Mutating an antibody Fv against an AlpA family transcriptional regulator

The Fv covered a surface of helices and loops on its target, an AlpA family transcriptional regulator. The patch included a phenylalanine, a glycine-containing loop with accessible backbone, and several lysines and arginines. No experiment stands behind these structures or outcomes; all are computed predictions.

Target sequence: MPNSSQDGDTLINKQTVSFKVGFGKTKLAEMVKNNQFPQPIRFSQNCIRWRLSEVNQWIEEQAATRNIQGGNE

Starting Fv: VH: QVQLQESGGDLVKPGGSLRLSCAASGFTFSDYLMNWVRQAPGKGLEWLSSIDRDGDETNYADSVKGRFTISRDNAKNSLYLQMNSLRAEDTAVYYCARSSGYSGSYHQGDYWGQGTLVTVSS VL: QSALTQPPSASGSPGQSVTISCTGTSSDAEDFELVSWYQQHPGKAPKLMIYENSKRPSGVPDRFSGSKSGNTASLTVSGLQAEDEADYFCSSVLINNKLVFGGGTKLTVL

Modelled complex:
Amino acid sequence: MPNSSQDGDTLINKQTVSFKVGFGKTKLAEMVKNNQFPQPIRFSQNCIRWRLSEVNQWIEEQAATRNIQGGNE
Amino acid sequence: QVQLQESGGDLVKPGGSLRLSCAASGFTFSDYLMNWVRQAPGKGLEWLSSIDRDGDETNYADSVKGRFTISRDNAKNSLYLQMNSLRAEDTAVYYCARSSGYSGSYHQGDYWGQGTLVTVSS
Amino acid sequence: QSALTQPPSASGSPGQSVTISCTGTSSDAEDFELVSWYQQHPGKAPKLMIYENSKRPSGVPDRFSGSKSGNTASLTVSGLQAEDEADYFCSSVLINNKLVFGGGTKLTVL
């Protein structure tokens, strides 16, 4: 399985992505299929990972969209 | 300011039921995954359950699976924990915690309520 | 017992540094990717000190730092102060969709 380290771009699994972005795994899979979320890196049938940096960039892009529309928390 | 306030803690007999509530304010509640976490007297933190932003996916610790049900009502900014078949070992302070959400910061709680005490005793 | 193992206690003198470890008890490093750390004073709710291994929330002093290598994460408290005396918990998500807290470390400032 791929190595995850603090000093490089960390690879994270689906469970970690799901909890990080707050969407359930079924919705996450649907978003990936529809190109509404970063595509994972596939190492094997049962080993897929995302680059932490790409997930973070997607999050920032969603936040920027809210700011352009005048969204406030 | 972000606030979470738990309520519904009480003294109940073994086998009884309680429903805990957590009222959220000061943030967009529907943007966040939420957790219930408990702490028995003098003990550490025990994660119990999580619920995703729109309530479609729930997860439970083995110790409570089948007995506790997490739910949320985003229109009312409220998180709930229905607790059935209570046991003495369920005696604890129960916290709701705002987990990851809009910012994508990975954690199990950046804001926590003050807790509500549940005592299960004969 | 927790799947994340912490020493039950740690101590240091004011101004010194203390490191608290958090180790996955399984050999499966895949379910121990991102770690958060919580401080809890008696009678209070936990406070998030570190998330995603090494990031500090706004308002947490930079003398709190975190790192992770393999299946061991570390919280380092430098420049110890009396108010750092508290319980410290690590947390992560495991491969079986379960969130877990470590058993906690009581930090004493001598």
């Amino acid at each position: 399985m791929p190595n995850s380290s603090q000093d490089g771009d960390t690879l994270i699994n689906k469970q970690t992505v799901s909890f990080k972005v707050g969407f359930g795994k079924t919705k996450l899979a649907e978003m990936v299929k529809n190109n509404q979320f970063p595509q994972p890196i596939r190492f094997s049938q049962n080993c897929i990972r995302w680059r932490l940096s790409e997930v973070n960039q997607w999050i920032e892009e969603q936040a920027a969209t809210r700011n352009i529309q005048g969204g406030n928390e | 300011q972000v606030q979470l306030q738990e309520s519904g803690g009480d003294l109940v007999k073994p086998g009884g039921s309680l429903r805990l509530s957590c009222a959220a304010s000061g943030f967009t509640f529907s943007d966040y995954l939420m957790n219930w976490v408990r702490q028995a007297p003098g003990k550490g933190l025990e994660w119990l359950s999580s619920i995703d932003r729109d309530g479609d996916e729930t997860n439970y610790a083995d110790s409570v699976k089948g007995r506790f049900t997490i739910s949320r009502d985003n229109a009312k900014n409220s998180l709930y924990l229905q607790m059935n078949s209570l046991r003495a070992e369920d005696t604890a302070v129960y916290y709701c915690a705002r987990s990851s959400g809009y910012s994508g910061s990975y954690h199990q709680g950046d804001y926590w309520g003050q807790g509500t005490l549940v005592t299960v005793s004969s | 017992q927790s799947a994340l193992t912490q020493p039950p206690s740690a101590s240091g003198s004011p101004g010194q540094s203390v490191t608290i470890s958090c180790t996955g008890t399984s050999s499966d490093a895949e379910d121990f990717e991102l770690v958060s750390w919580y401080q809890q004073h008696p009678g209070k709710a936990p406070k998030l000190m570190i998330y995603e291994n090494s990031k500090r929330p706004s308002g947490v002093p930079d003398r709190f730092s975190g790192s992770k290598s393999g299946n061991t994460a570390s919280l380092t408290v430098s420049g110890l102060q009396a108010e750092d005396e508290a319980d410290y918990f690590c947390s992560s998500v495991l491969i079986n969709n379960k969130l877990v807290f470590g058993g906690g470390t009581k930090l004493t400032v001598l």

Residues were numbered sequentially along each chain, not by an antibody scheme, and binder residues are marked heavy or light. Each trial mutated the parent sequence, the best design up to that point.

Trial 1 combined heavy F27Q, heavy E57K and light I95V. Heavy F27 had no steady target contact, heavy E57 lay against target G24 and salt-bridged K25, and the light I95 backbone hydrogen-bonded to target Q15. The predicted result was an improvement, and all three mutations were kept. The pose shifted: heavy K57 held no lasting contact, light V95 only grazed Q15, and light E52 gained target L52 and N56. The shift may have offset the lost salt bridge.

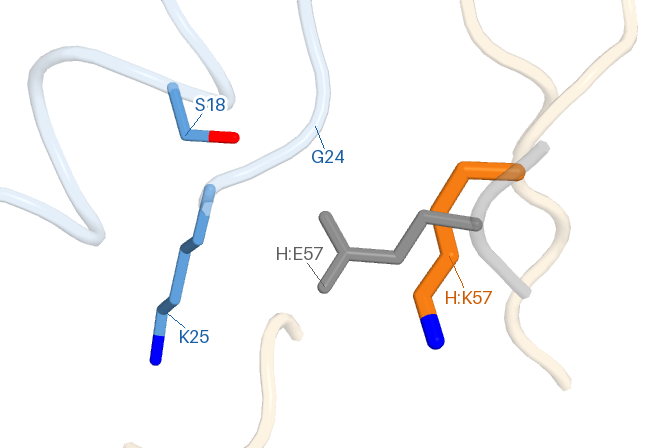
Heavy E57K near target S18, G24 and K25, with the old side chain gray, the new one orange and target residues blue. Dashes in these pictures mark polar contacts in a single prediction; some don't hold up in repeat predictions, and the text doesn't count them.

Trial 2 made the reversions heavy Q27F, at a position without steady contact, and light V95I, where valine grazed target Q15. When they were introduced, predicted binding was greatly weakened, and the parent stayed. Their own contacts were unchanged, but the pose moved and heavy D31 lost its salt bridge to target R66. With heavy K57 present, heavy Q27, light V95 or both apparently helped indirectly.

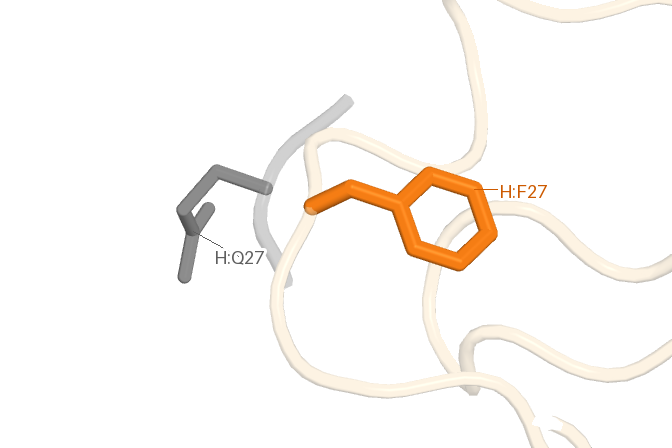
Heavy Q27F, with the old binder laid onto the new pose and no target residue near enough to draw.

Trial 3 paired heavy R53S with light V95S. Heavy R53, in CDR-H2, rested on target G22 and F23 and hydrogen-bonded to the V21 backbone; light V95 brushed target Q15. Against the parent sequence, the variant was predicted to bind more weakly and was dropped. Both serines made backbone hydrogen bonds, but heavy S53 lacked the arginine's packing and its bond to V21, a plausible source of the loss.

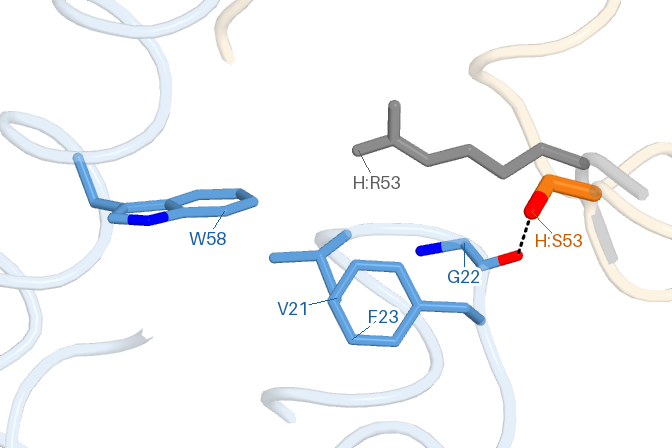
Heavy R53S beside target V21, G22, F23 and W58.

Trial 4 tested heavy D54Q and light K55R. The aspartate had salt-bridged target K27, and the lysine had just reached target N56. This variant was modelled as an about equally effective binder and was not kept. Heavy Q54 skimmed target F23, while light R55 had no stable partner, suggesting that the K27 bridge contributed little.

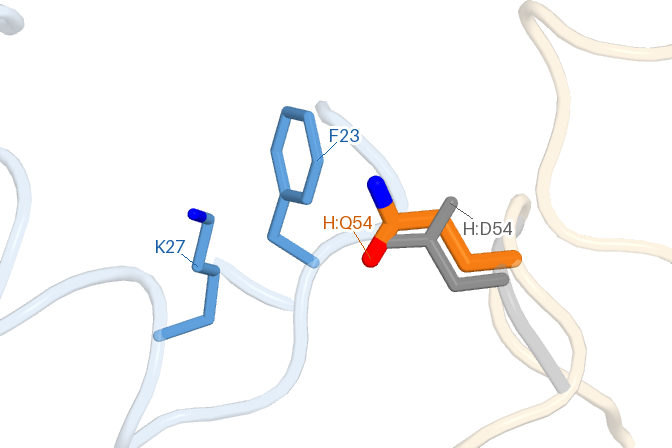
Heavy D54Q with target F23 and K27.

Trial 5 introduced heavy D31Y and light E33W. Heavy D31 had paired with target R66; light E33 had lain against target I12, hydrogen-bonded to N13 and T16, and salt-bridged R49. The computed result was a large regression, and the pair was discarded. No reliable pose emerged, so new contacts could not be read. Lost charge pairing or aromatic bulk could have been responsible.

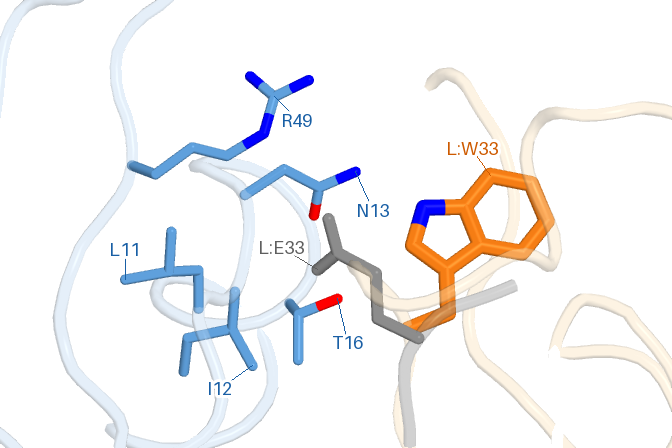
Light E33W with target L11, I12, N13, T16 and R49.

Trial 6 joined the reversion heavy K57E to heavy S99Q in CDR-H3. The lysine had no steady contact, and the serine scarcely reached target F19. With these mutations in the parent sequence, predicted binding was improved, and both were carried forward. Heavy E57 regained target G24 and K25, heavy Q99 packed against F19, and light N97 gained a hydrogen bond to K25. An acid facing a lysine and a longer reach toward the ring both made chemical sense, though neither was tested alone.

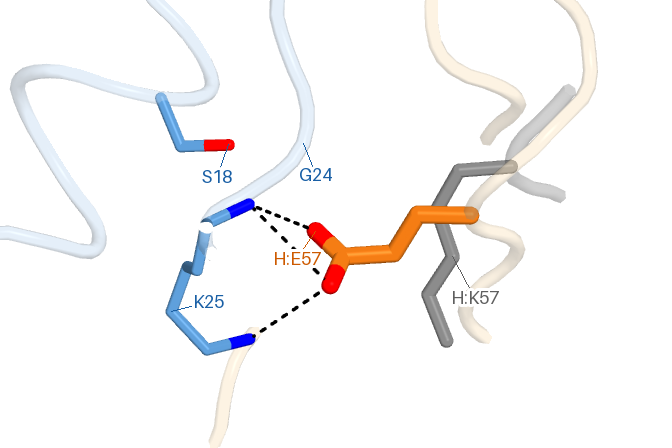
Heavy K57E near target S18, G24 and K25.

Trial 7 comprised heavy S103G, heavy S105D and light V93I. Heavy S103 had brushed target K20, heavy S105 had rested on target E60, and light V93 on target Q15 and F19. Variant and parent were predicted to bind about the same, so the parent stayed. Light I93 kept valine's partners, heavy G103 made only glancing contacts, and heavy D105 lost E60, perhaps through charge repulsion. The preserved F19 packing may explain the tolerance.

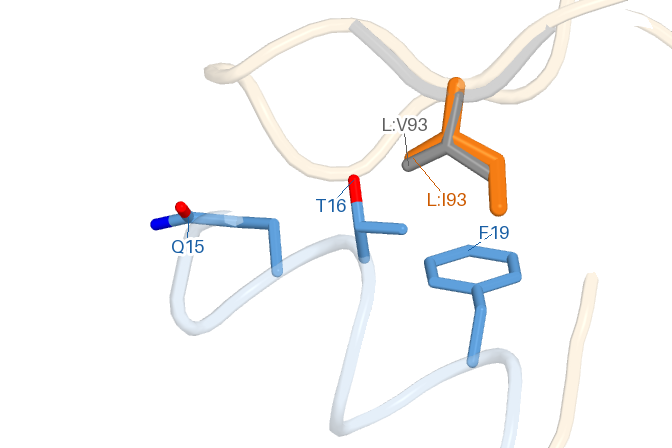
Light V93I beside target Q15, T16 and F19.

Trial 8 tested heavy G101D and light L34P. The glycine backbone had hydrogen-bonded to target K20, and the CDR-L1 leucine had nestled against target I12, T16 and L52. This variant was a far weaker predicted binder and was rejected. It could not be placed with confidence. Either replacing a flexible glycine or introducing a rigid proline might have distorted a binding loop.

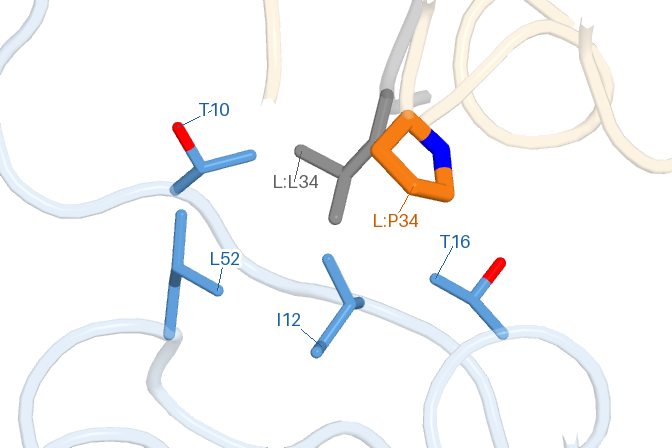
Light L34P laid onto the earlier design's pose, with target T10, I12, T16 and L52.

Trial 9 combined heavy S105D and heavy Y106V in CDR-H3, where the serine had touched target E60 and the tyrosine had hydrogen-bonded to target N67. The prediction was essentially no change, and the parent was retained. Heavy D105 now salt-bridged target R66, heavy V106 had no steady contact, and light D31 gained a hydrogen bond to target N13. The old contacts were probably dispensable or compensated.

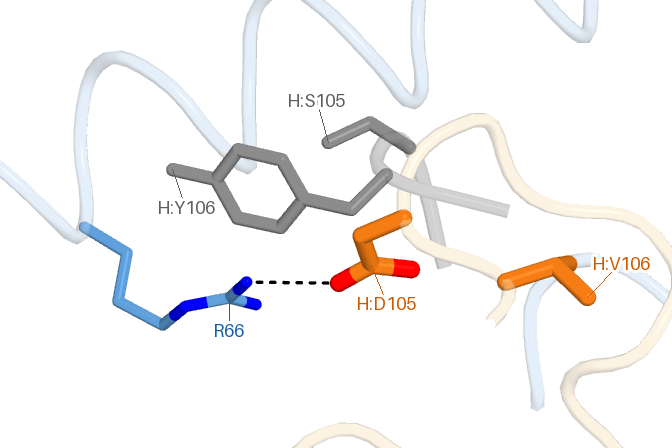
Heavy S105D and Y106V near target R66, with the old binder laid onto the new pose.

Trial 10 made light E52Q and light N97L. The CDR-L2 glutamate had salt-bridged target K20 and contacted L52 and N56; the CDR-L3 asparagine had hydrogen-bonded to target K25. When both were introduced, computed binding was weakened, and neither was kept. Light Q52 retained its partners but offered K20 only a hydrogen bond, while light L97 lay against target Q15, F19 and K25. Extra packing apparently did not repay the diminished polar pairing with these lysines.

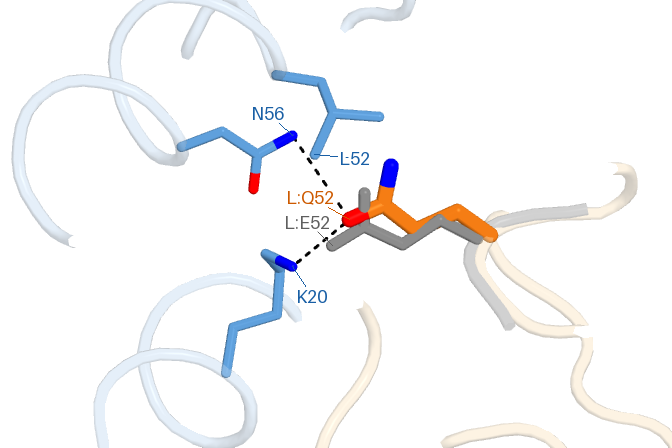
Light E52Q with target K20, L52 and N56.

Trial 11 paired heavy R53K with heavy Y102R. The arginine had covered target G22 and F23, and the tyrosine had skimmed target K20 and I59. Compared with the parent sequence, the variant was expected to bind more weakly and was set aside. Heavy K53 kept the same contacts, and heavy R102 remained marginal, so the contacts did not explain the loss. Added positive charge near K20 was one possibility.

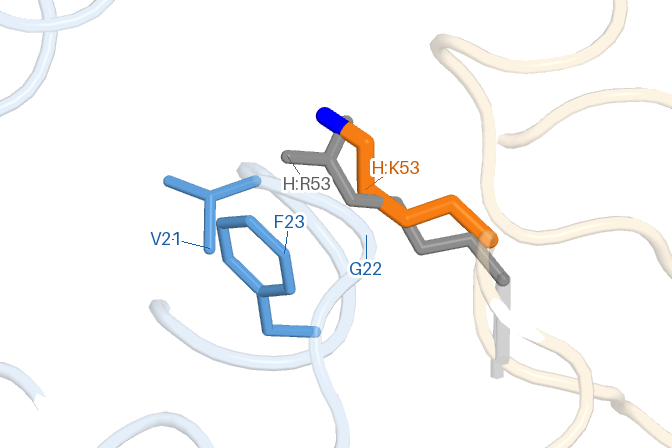
Heavy R53K beside target V21, G22 and F23.

Trial 12 tested heavy Y106V with light E33M. The tyrosine had hydrogen-bonded to target N67, and the glutamate had held its polar network with target N13, T16 and R49. This variant was a stronger predicted binder and became the parent sequence. Light M33 packed against target I12, N13 and R49, light E30 added contacts with N13 and R49, and heavy V106 grazed target A63. Flexible methionine may have fitted this patch without the cost of burying a charge. The neutral result of trial 9 pointed toward methionine but did not isolate it.

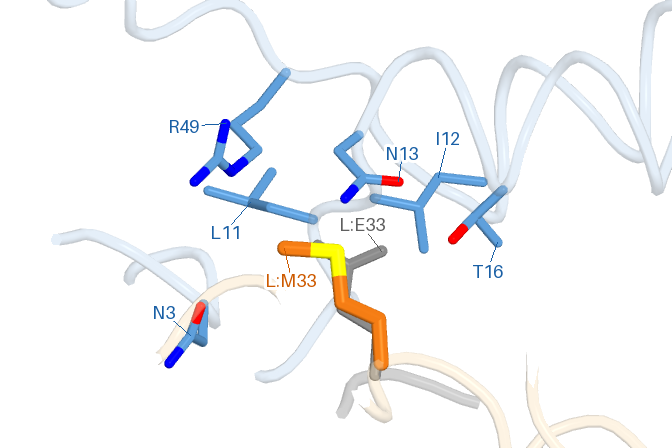
Light E33M among target N3, L11, I12, N13, T16 and R49.

Trial 13 introduced heavy N35W, heavy Y102T and light E52Y. Heavy N35 had just reached target F19, heavy Y102 had brushed target K20, N56 and I59, and light E52 had engaged target K20, L52 and N56. The modelled result was a severe regression, and the parent stayed. No trustworthy pose was obtained. Crowding by the new rings or loss of the K20 salt bridge were possible causes.

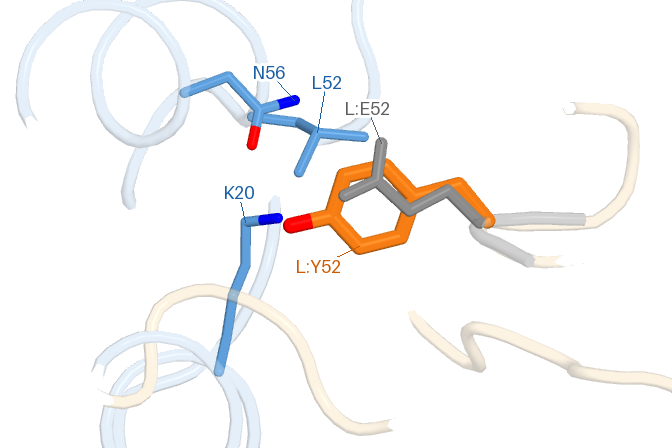
Light E52Y laid onto the earlier design's pose, with target K20, L52 and N56.

Trial 14 combined heavy G101A and light L34Q. The glycine had lightly touched target K20 and I59, and the leucine had sat against target I12, T16 and L52. With these mutations, predicted binding was greatly weakened, and they were dropped. Heavy A101 only grazed K20, and light Q34 lost L52. As in trial 8, the interface seemed to need the glycine, the hydrophobic leucine or both.

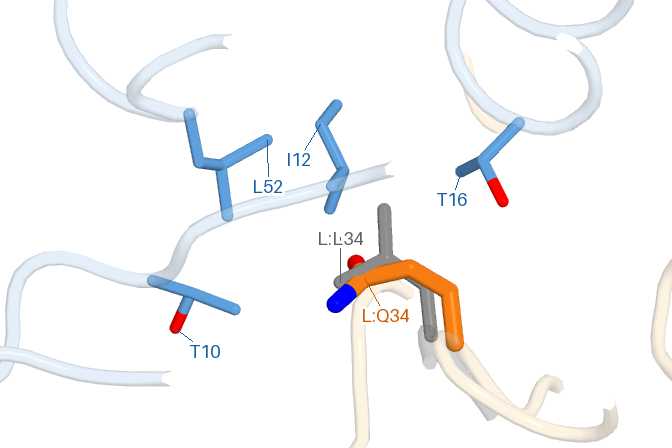
Light L34Q with target T10, I12, T16 and L52.

Trial 15 made heavy T28N, heavy Y102L and light L99G. The threonine had rested on target R66, the tyrosine had skimmed target K20, N56 and I59, and the leucine had grazed target F19. Against the parent sequence, the variant was predicted to bind far more weakly and was rejected. Heavy N28 and L102 both met R66, but light G99 had no steady contact, heavy S50 lost target F19, and light N97 lost its bond to target K25. Light L99 may have supported its neighbours around F19 despite its slight direct contact.

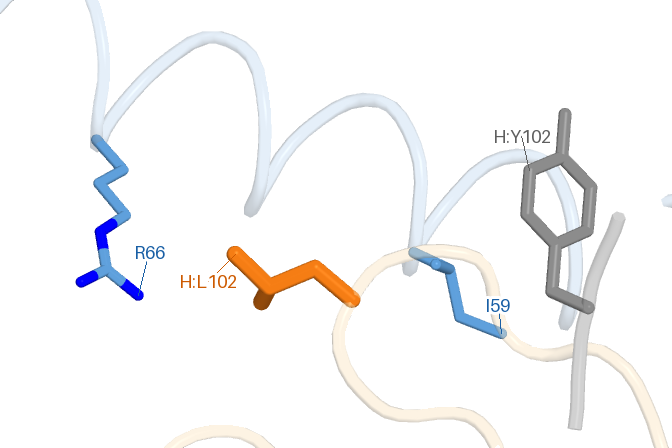
Heavy Y102L near target I59 and R66, with the old binder laid onto the new pose.

The best design came from trial 12 and carried heavy F27Q, S99Q and Y106V with light E33M and I95V. It was predicted to bind far better than the starting Fv, with moderate confidence in the modelled interface.

Final Fv: VH: QVQLQESGGDLVKPGGSLRLSCAASGQTFSDYLMNWVRQAPGKGLEWLSSIDRDGDETNYADSVKGRFTISRDNAKNSLYLQMNSLRAEDTAVYYCARQSGYSGSVHQGDYWGQGTLVTVSS VL: QSALTQPPSASGSPGQSVTISCTGTSSDAEDFMLVSWYQQHPGKAPKLMIYENSKRPSGVPDRFSGSKSGNTASLTVSGLQAEDEADYFCSSVLVNNKLVFGGGTKLTVL

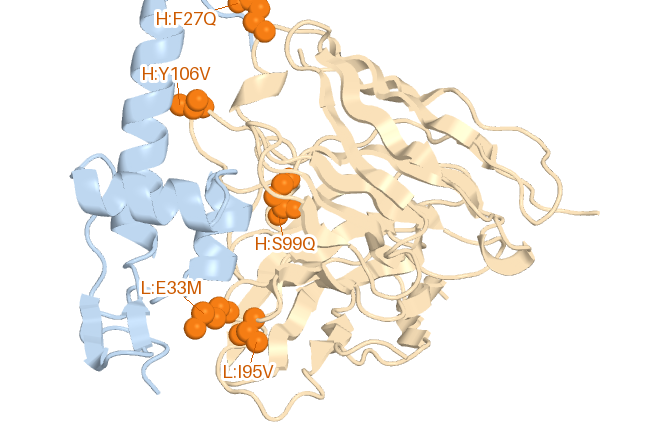
The whole final complex, with the target pale blue, the binder pale orange and side chains that differ from the start as orange spheres.

The predictions favored a binder that surrounded target F19, using heavy L33, S50 and Q99 and light V93, and laid heavy R53 along target G22 and F23. Nonpolar, nonaromatic side chains at light 33 and 34 suited the patch around target I12. The target's basic residues were met by acids: heavy D31 for R66, heavy E57 for K25, light E30 for R49 and light E52 for K20, with light N97 as a further polar partner for K25. Heavy 54, 103, 105 and 106 tolerated change.

Because mutations came in groups, the cautions remained inferences. The predictions favored keeping heavy Q27, R53 and G101 and light L34, V95 and L99. They argued against neutralizing light E52 and against placing bulky aromatics at heavy 31 and 35 or light 33 and 52.